# Nanobody swaps against a DUF6984 domain protein

The nanobody covered a patch of strands and adjoining loops on a DUF6984 domain-containing protein from Gammaproteobacteria, a surface mixing acidic side chains with aromatic and aliphatic ones. All structures and outcomes here came from computer prediction, and none was measured at the bench.

Target sequence: MHLLFILEFKHMKDLRSPSQTENAILNILASHEFPGNIEIKNQLNNCKVRTIDKDGSIEIKINADKKRANVKERIPVEAKLETDTYPIYFLLHVIDGYAVELEVYKADSSGYDHINKIENLSKLHVFA

Starting nanobody: QVQLVESGGGLVQPRGSLRLSCAASGFFLILAKMSWYRQAPGKEREMVSTISRYGRYENYSDSVKGRFTISRDNAKNTVYLHMNSLKPEDTAVYYCNAERYFIDPWGQGTQVTVSS

Predicted starting complex, target first:
Amino acid sequence: MHLLFILEFKHMKDLRSPSQTENAILNILASHEFPGNIEIKNQLNNCKVRTIDKDGSIEIKINADKKRANVKERIPVEAKLETDTYPIYFLLHVIDGYAVELEVYKADSSGYDHINKIENLSKLHVFA
Amino acid sequence: QVQLVESGGGLVQPRGSLRLSCAASGFFLILAKMSWYRQAPGKEREMVSTISRYGRYENYSDSVKGRFTISRDNAKNTVYLHMNSLKPEDTAVYYCNAERYFIDPWGQGTQVTVSS
């Protein structure tokens, strides 16, 4: 996964602040009860992200001064959003106690459609 | 070159089973959501199944739900479609597709024919 992944990754967008919708989703997930969620929520404050696929998955970069979370599961929390067609899933990936990715999976293959088009986040069903 | 190659199609009896394979080269499969589509003669290509990048979630069209199973083996750079309880209406060319950020490669397809 070294050279080929690095070359493909190099063509992705630069790091940026999360969008309003991205921040809202991350906060909803990290506010749910699971071991280590308080540290994860603190990590996500002022993090940087970049979009890594057409479903809207984002890589997360945590500031170096943030505390490691005691999270044992790679995906300690996730959410489901029902739509008119197929659901959308959001999976928070944690590696070595740090949030590293919000995976977005649209259960169809409709291609390019950003999570920024989600108008009602109260419909997210969160579970751990 | 980025490439997907489907295999495992063939002629099968009704209520039979087949396993399709889709081997990826030129990219790591973990970078993509993987999907199976099918196209019968004179019809539009339709989604059959999708699987998330890390395999946590799968989805199926209503016409195949309960009969087909998608899986991925990221170490072998391959995605599978296990088809059970096959019906004549499953007759089609089956394609795999990778949804990547820059290029969405398609395979050439593999024919599945279920006799009537």

Numbering runs sequentially along each chain, without an antibody scheme. All swaps were in the binder. Each design was built on and compared with the reference, meaning the best design so far, initially the starting nanobody.

## K33N + S52L + Y101H

With K33N + S52L + Y101H, predicted affinity fell sharply. The binder's K33 (CDR1) had formed a salt bridge with target D55, S52 (CDR2) had rested against target Y105, and Y101 (CDR3) against target I52 and D53. No reliable pose emerged. Lost charge pairing or crowding may have been responsible.

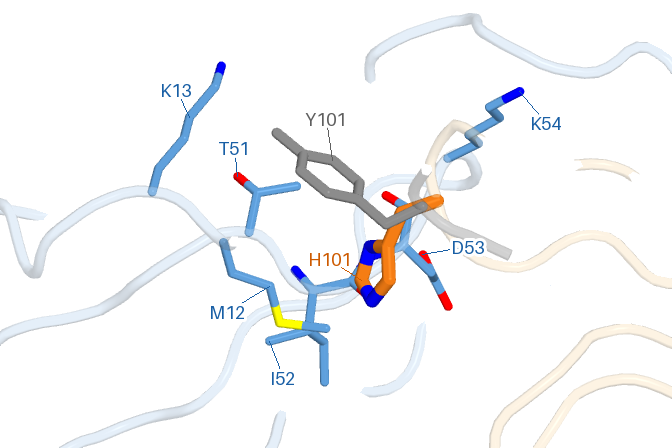
Y101H, laid onto the reference pose near target I52 and D53, with the old side chain gray, the new one orange and target residues blue. The close-ups each come from a single predicted structure, whose polar contacts are dashed; some don't hold up in repeat predictions, and the text doesn't count them.

## F28Y + E99R + R100H

F28Y + E99R + R100H left predicted affinity essentially unchanged. In CDR3, E99R removed a like charge beside target D55 and added hydrogen bonds to target S109 and Y112. Perhaps offsetting this, R100H reduced a salt bridge with target E8 to a hydrogen bond, and F28Y (CDR1) lost touch with target M1 and L4.

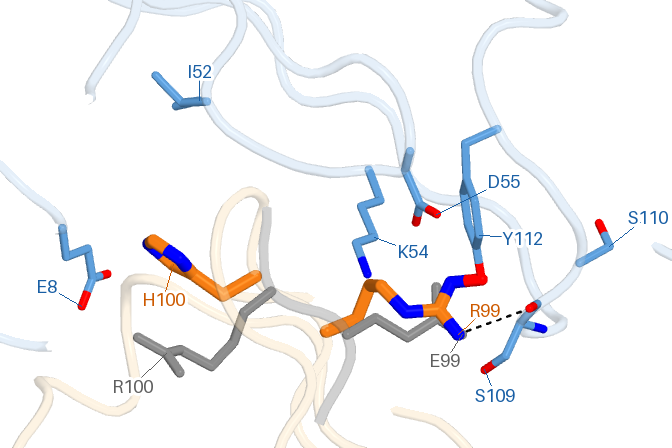
E99R and R100H near target E8, D55, S109 and Y112.

## K33L + E99Y + Y101I

K33L + E99Y + Y101I made the modelled interface deteriorate severely, leaving no trustworthy pose. Leucine could supply neither the lysine's salt bridge to target D55 nor its hydrogen bonds to the target backbone at K106 and D108. That was a plausible cause, though the CDR3 swaps could have contributed.

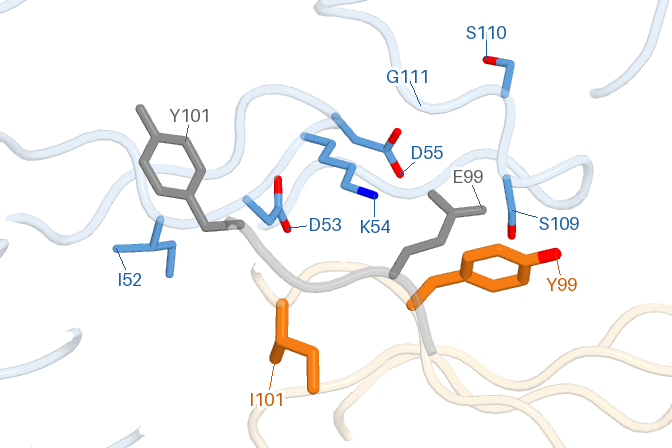
Y101I and E99Y beside target I52, D53 and D55.

## Y54H + Y101W + F102N

Predicted affinity fell with Y54H + Y101W + F102N. The shorter histidine in CDR2 still met target H93 but no longer reached target E101 or E103. The tryptophan left target I52 and D53 for H11, while the asparagine gave up the phenylalanine's contacts with target H11 and M12. Hydrogen bonds to target Y105 and A107 also disappeared.

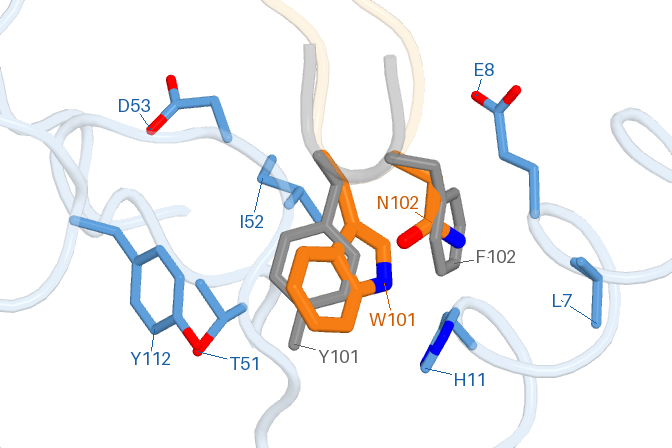
Y101W and F102N with target H11, I52 and D53.

## I51W + S52F + E99Y

After I51W + S52F + E99Y, predicted affinity dropped steeply and the binder could not be placed with confidence. In CDR2, I51 had only grazed target Y105, while the small S52 had sat against it. Large rings there may have crowded the interface, although E99Y could not be excluded.

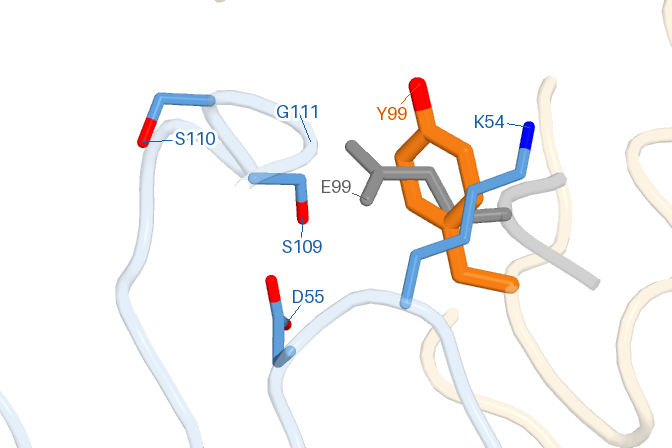
E99Y near target K54, D55 and S109.

## R56K + E58T + F102Y

The modelled interface held steady under R56K + E58T + F102Y. The CDR2 lysine preserved the salt bridge to target E78 and contact with target L91, losing target I75. Binder position 58 remained peripheral, and the new tyrosine hydrogen-bonded to the backbone of target H11. The main chemistry was conserved.

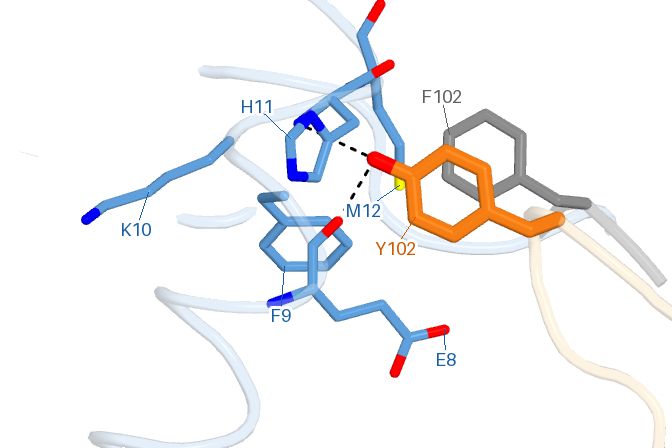
F102Y beside target H11 and M12.

## F28W + Y54H + D104A

F28W + Y54H + D104A brought a large fall in predicted affinity, with no dependable pose. Alanine could not maintain the salt bridge from CDR3 to target K54, and tryptophan added bulk where F28 had met target M1 and L4. Y54H again accompanied a loss, without being isolated.

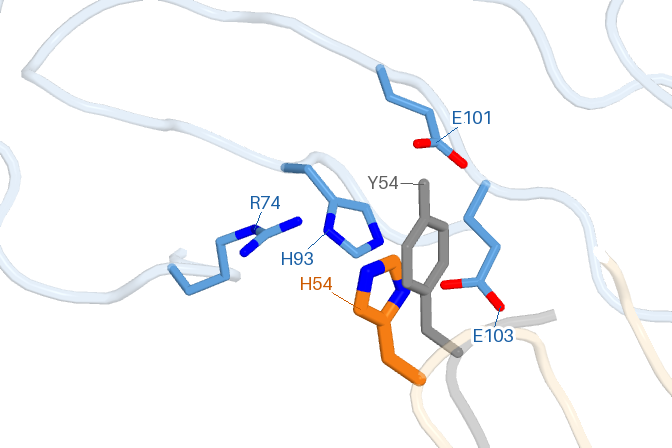
Y54H among target R74, H93, E101 and E103.

## I30L + L31F + Y57K

The modelled interface deteriorated badly with I30L + L31F + Y57K, and the pose became uncertain. The binder's Y57 (CDR2) had lain against target Y89, L91 and Y105 while hydrogen-bonding to target E78. Losing that ring seemed likelier to matter than the CDR1 swaps, where I30 had brushed target M1 and L31 had touched target F5.

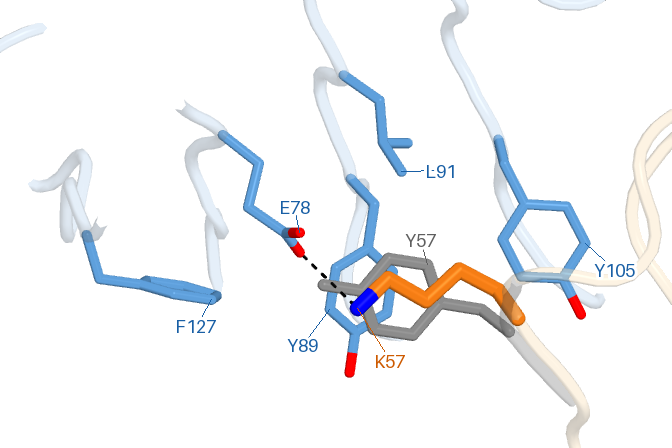
Y57K facing target E78, Y89, L91 and Y105.

## L31R + R100L + I103E

With L31R + R100L + I103E, predicted affinity rose, and this design became the reference. The new CDR1 arginine left target F5 and took over the salt bridge to target E8 from binder R100. The new leucine and glutamate only skimmed target K54. Binder Y54 gained contact with target R74, but hydrogen bonds to target Y105 and A107 vanished, so the contacts did not clearly explain the gain.

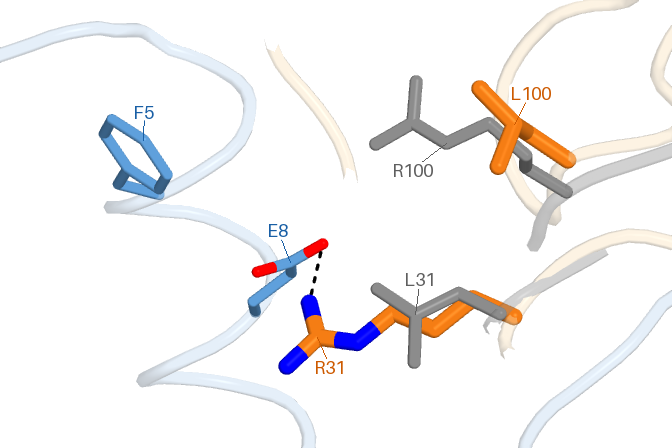
L31R and R100L with target F5 and E8.

## R53H + E99N + Y101E

R53H + E99N + Y101E produced no clear shift in predicted affinity. The CDR2 histidine replaced salt bridges to target D53 and E101 with hydrogen bonds. The asparagine hydrogen-bonded to target D55, which the old glutamate would have repelled, and the new glutamate touched target T51 and D53. Meanwhile, binder Y54 lost target H93, E101 and E103.

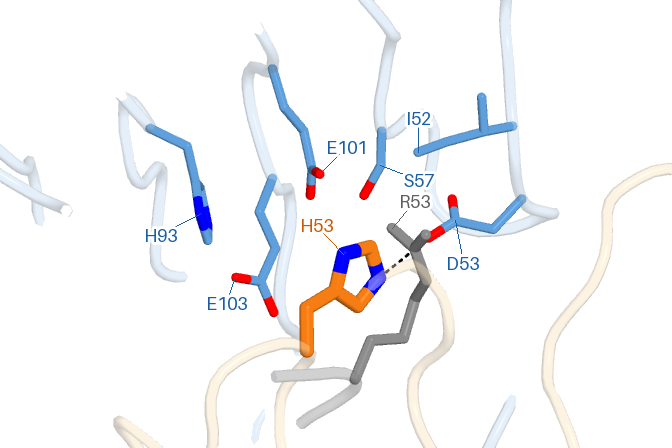
R53H near target D53, E101 and E103.

## R56K + Y101E + D104S

Under R56K + Y101E + D104S, the modelled interface deteriorated. The lysine kept its salt bridge to target E78 but lost target I75, and the glutamate moved to target T51 and I52. The serine offered target K54 a hydrogen bond in place of a salt bridge. Because the other swaps had appeared in neutral designs, D104S was the likeliest suspect.

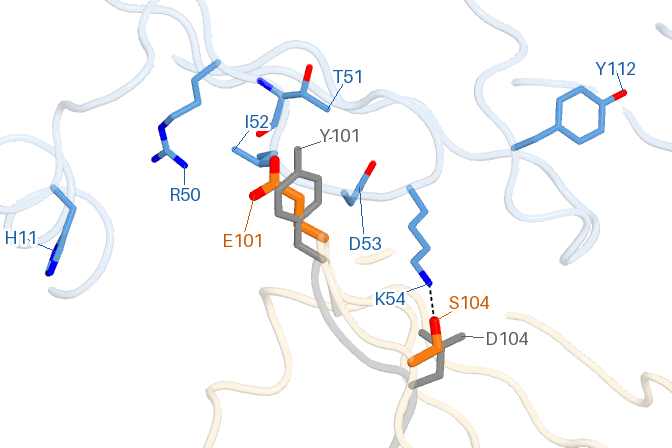
Y101E and D104S near target T51, I52 and K54.

## R31V + Y57K + D104S

R31V + Y57K + D104S lowered predicted affinity. The valine lost the salt bridge to target E8, and the serine lost the one to target K54. The lysine paired with target E78 but lost target L91, while binder R56 ceased pairing with E78. The charge therefore seemed to relocate an existing interaction at the cost of hydrophobic coverage.

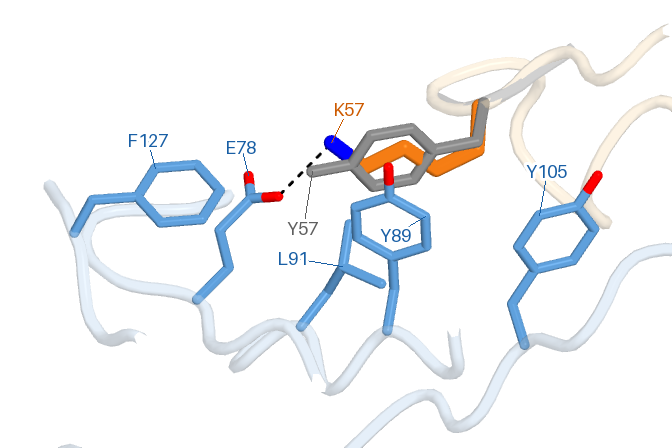
Y57K with target E78, Y89, L91 and Y105.

## I30S + R53H + E99N

I30S + R53H + E99N improved the modelled interface and became the reference. The histidine again hydrogen-bonded to target D53 and E101, and the asparagine to target D55 and the K54 backbone. The serine just brushed target E101, binder R31 gained a salt bridge to target E59, and binder Y54 again lost contacts. R53H + E99N had been neutral alongside Y101E, so adding I30S, retaining binder Y101, or both made the difference.

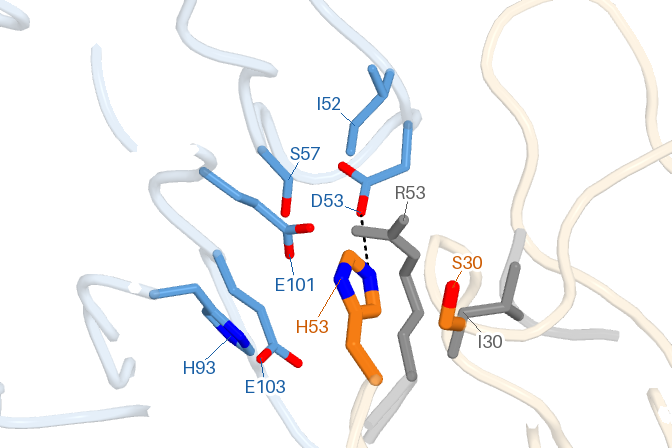
R53H and I30S near target D53, E101 and E103.

## T50V + Y57L + N99Q

Predicted affinity declined with T50V + Y57L + N99Q. The leucine still covered target Y89, L91 and Y105 but had no hydroxyl for target E78. The longer glutamine kept the hydrogen bond to target D55 while losing that to the target's K54 backbone. The CDR2 valine still touched target Y105. The missing polar contacts probably outweighed those gained elsewhere.

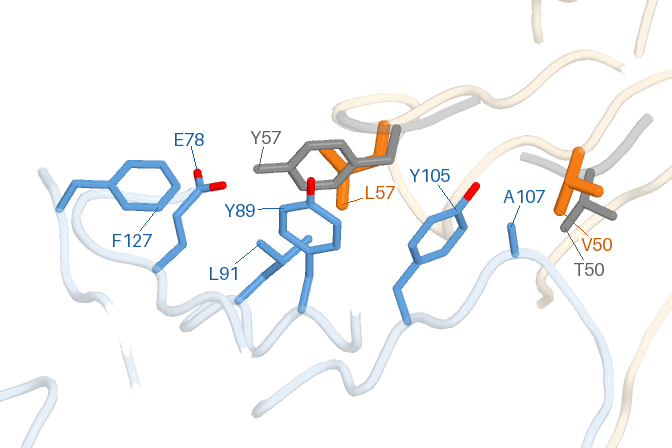
Y57L and T50V beside target E78, L91 and Y105.

## R31H + E58T + Y101E

For R31H + E58T + Y101E, predicted affinity stayed about level. The histidine retained target I52 but lost the salt bridge to target E59, and the glutamate kept target T51 and D53 but lost I52. The threonine remained marginal. A new backbone hydrogen bond from binder L100 to target K54 may have compensated.

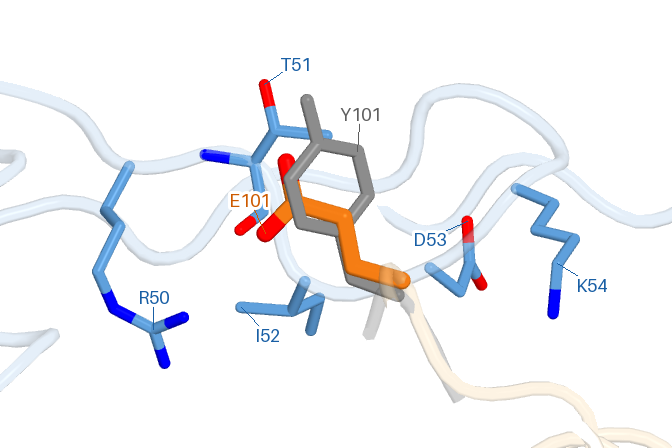
Y101E alongside target T51, I52 and D53.

## F28I + L29F + F102D

F28I + L29F + F102D raised predicted affinity, and this design became the reference. None of the new side chains contacted the target consistently, and of the old ones only F102 had grazed target K10 and D14. Elsewhere, binder Y54 regained target H93, and binder N59 regained hydrogen bonds to target Y105 and A107. The effect was probably indirect, perhaps through loop shape.

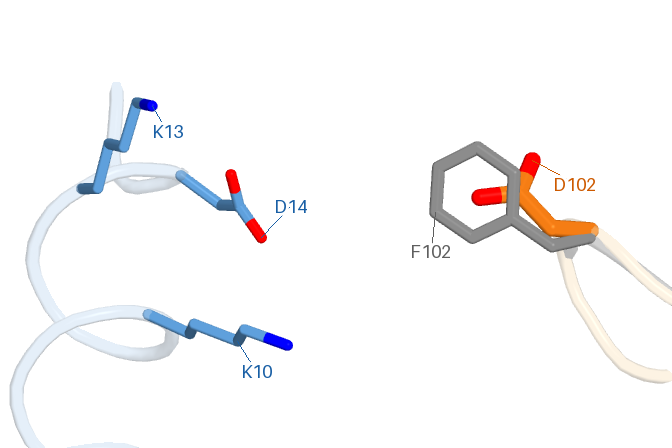
F102D near target K10, K13 and D14.

## What this target wants

The last reference was the best overall, with a confidently modelled interface and much higher predicted affinity than the start. It carried L31R + R100L + I103E, then I30S + R53H + E99N, then F28I + L29F + F102D.

Final nanobody: QVQLVESGGGLVQPRGSLRLSCAASGFIFSRAKMSWYRQAPGKEREMVSTISHYGRYENYSDSVKGRFTISRDNAKNTVYLHMNSLKPEDTAVYYCNANLYDEDPWGQGTQVTVSS

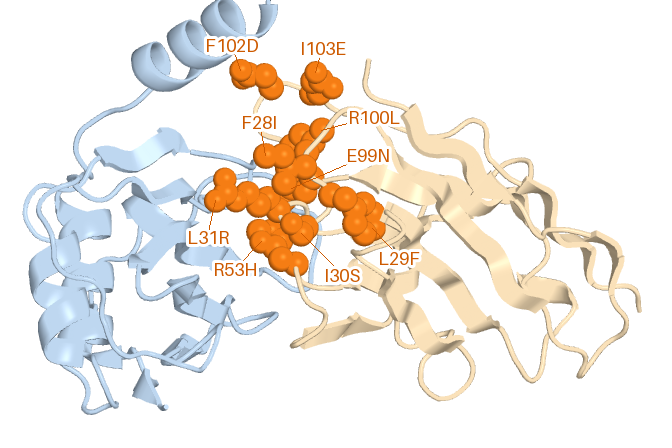
The final complex, with the target pale blue, the binder pale orange and side chains differing from the start as orange spheres.

Since swaps came in groups, single-position preferences remain inferences. The predictions favored a CDR2 anchored around target Y105: tyrosine at binder 57 to cover target Y89, L91 and Y105 while bonding to E78, a small residue at 52, and polar T50 and N59. They also favored tyrosine at binder 54 and a positive charge at 56, facing target E78.

Along the target's acidic residues, the predictions favored hydrogen-bond donors: binder K33 and N99 toward target D55, H53 toward target E101, and R31 toward target E59, although histidine was tolerated at 31. Binder Y101 lay along target T51 to D53, where glutamate brought no evident benefit.

The changes to avoid, by these predictions, were removing binder K33, Y54, Y57 or D104, enlarging S52, and placing tyrosine at 99. Each appeared only in designs whose modelled interface deteriorated.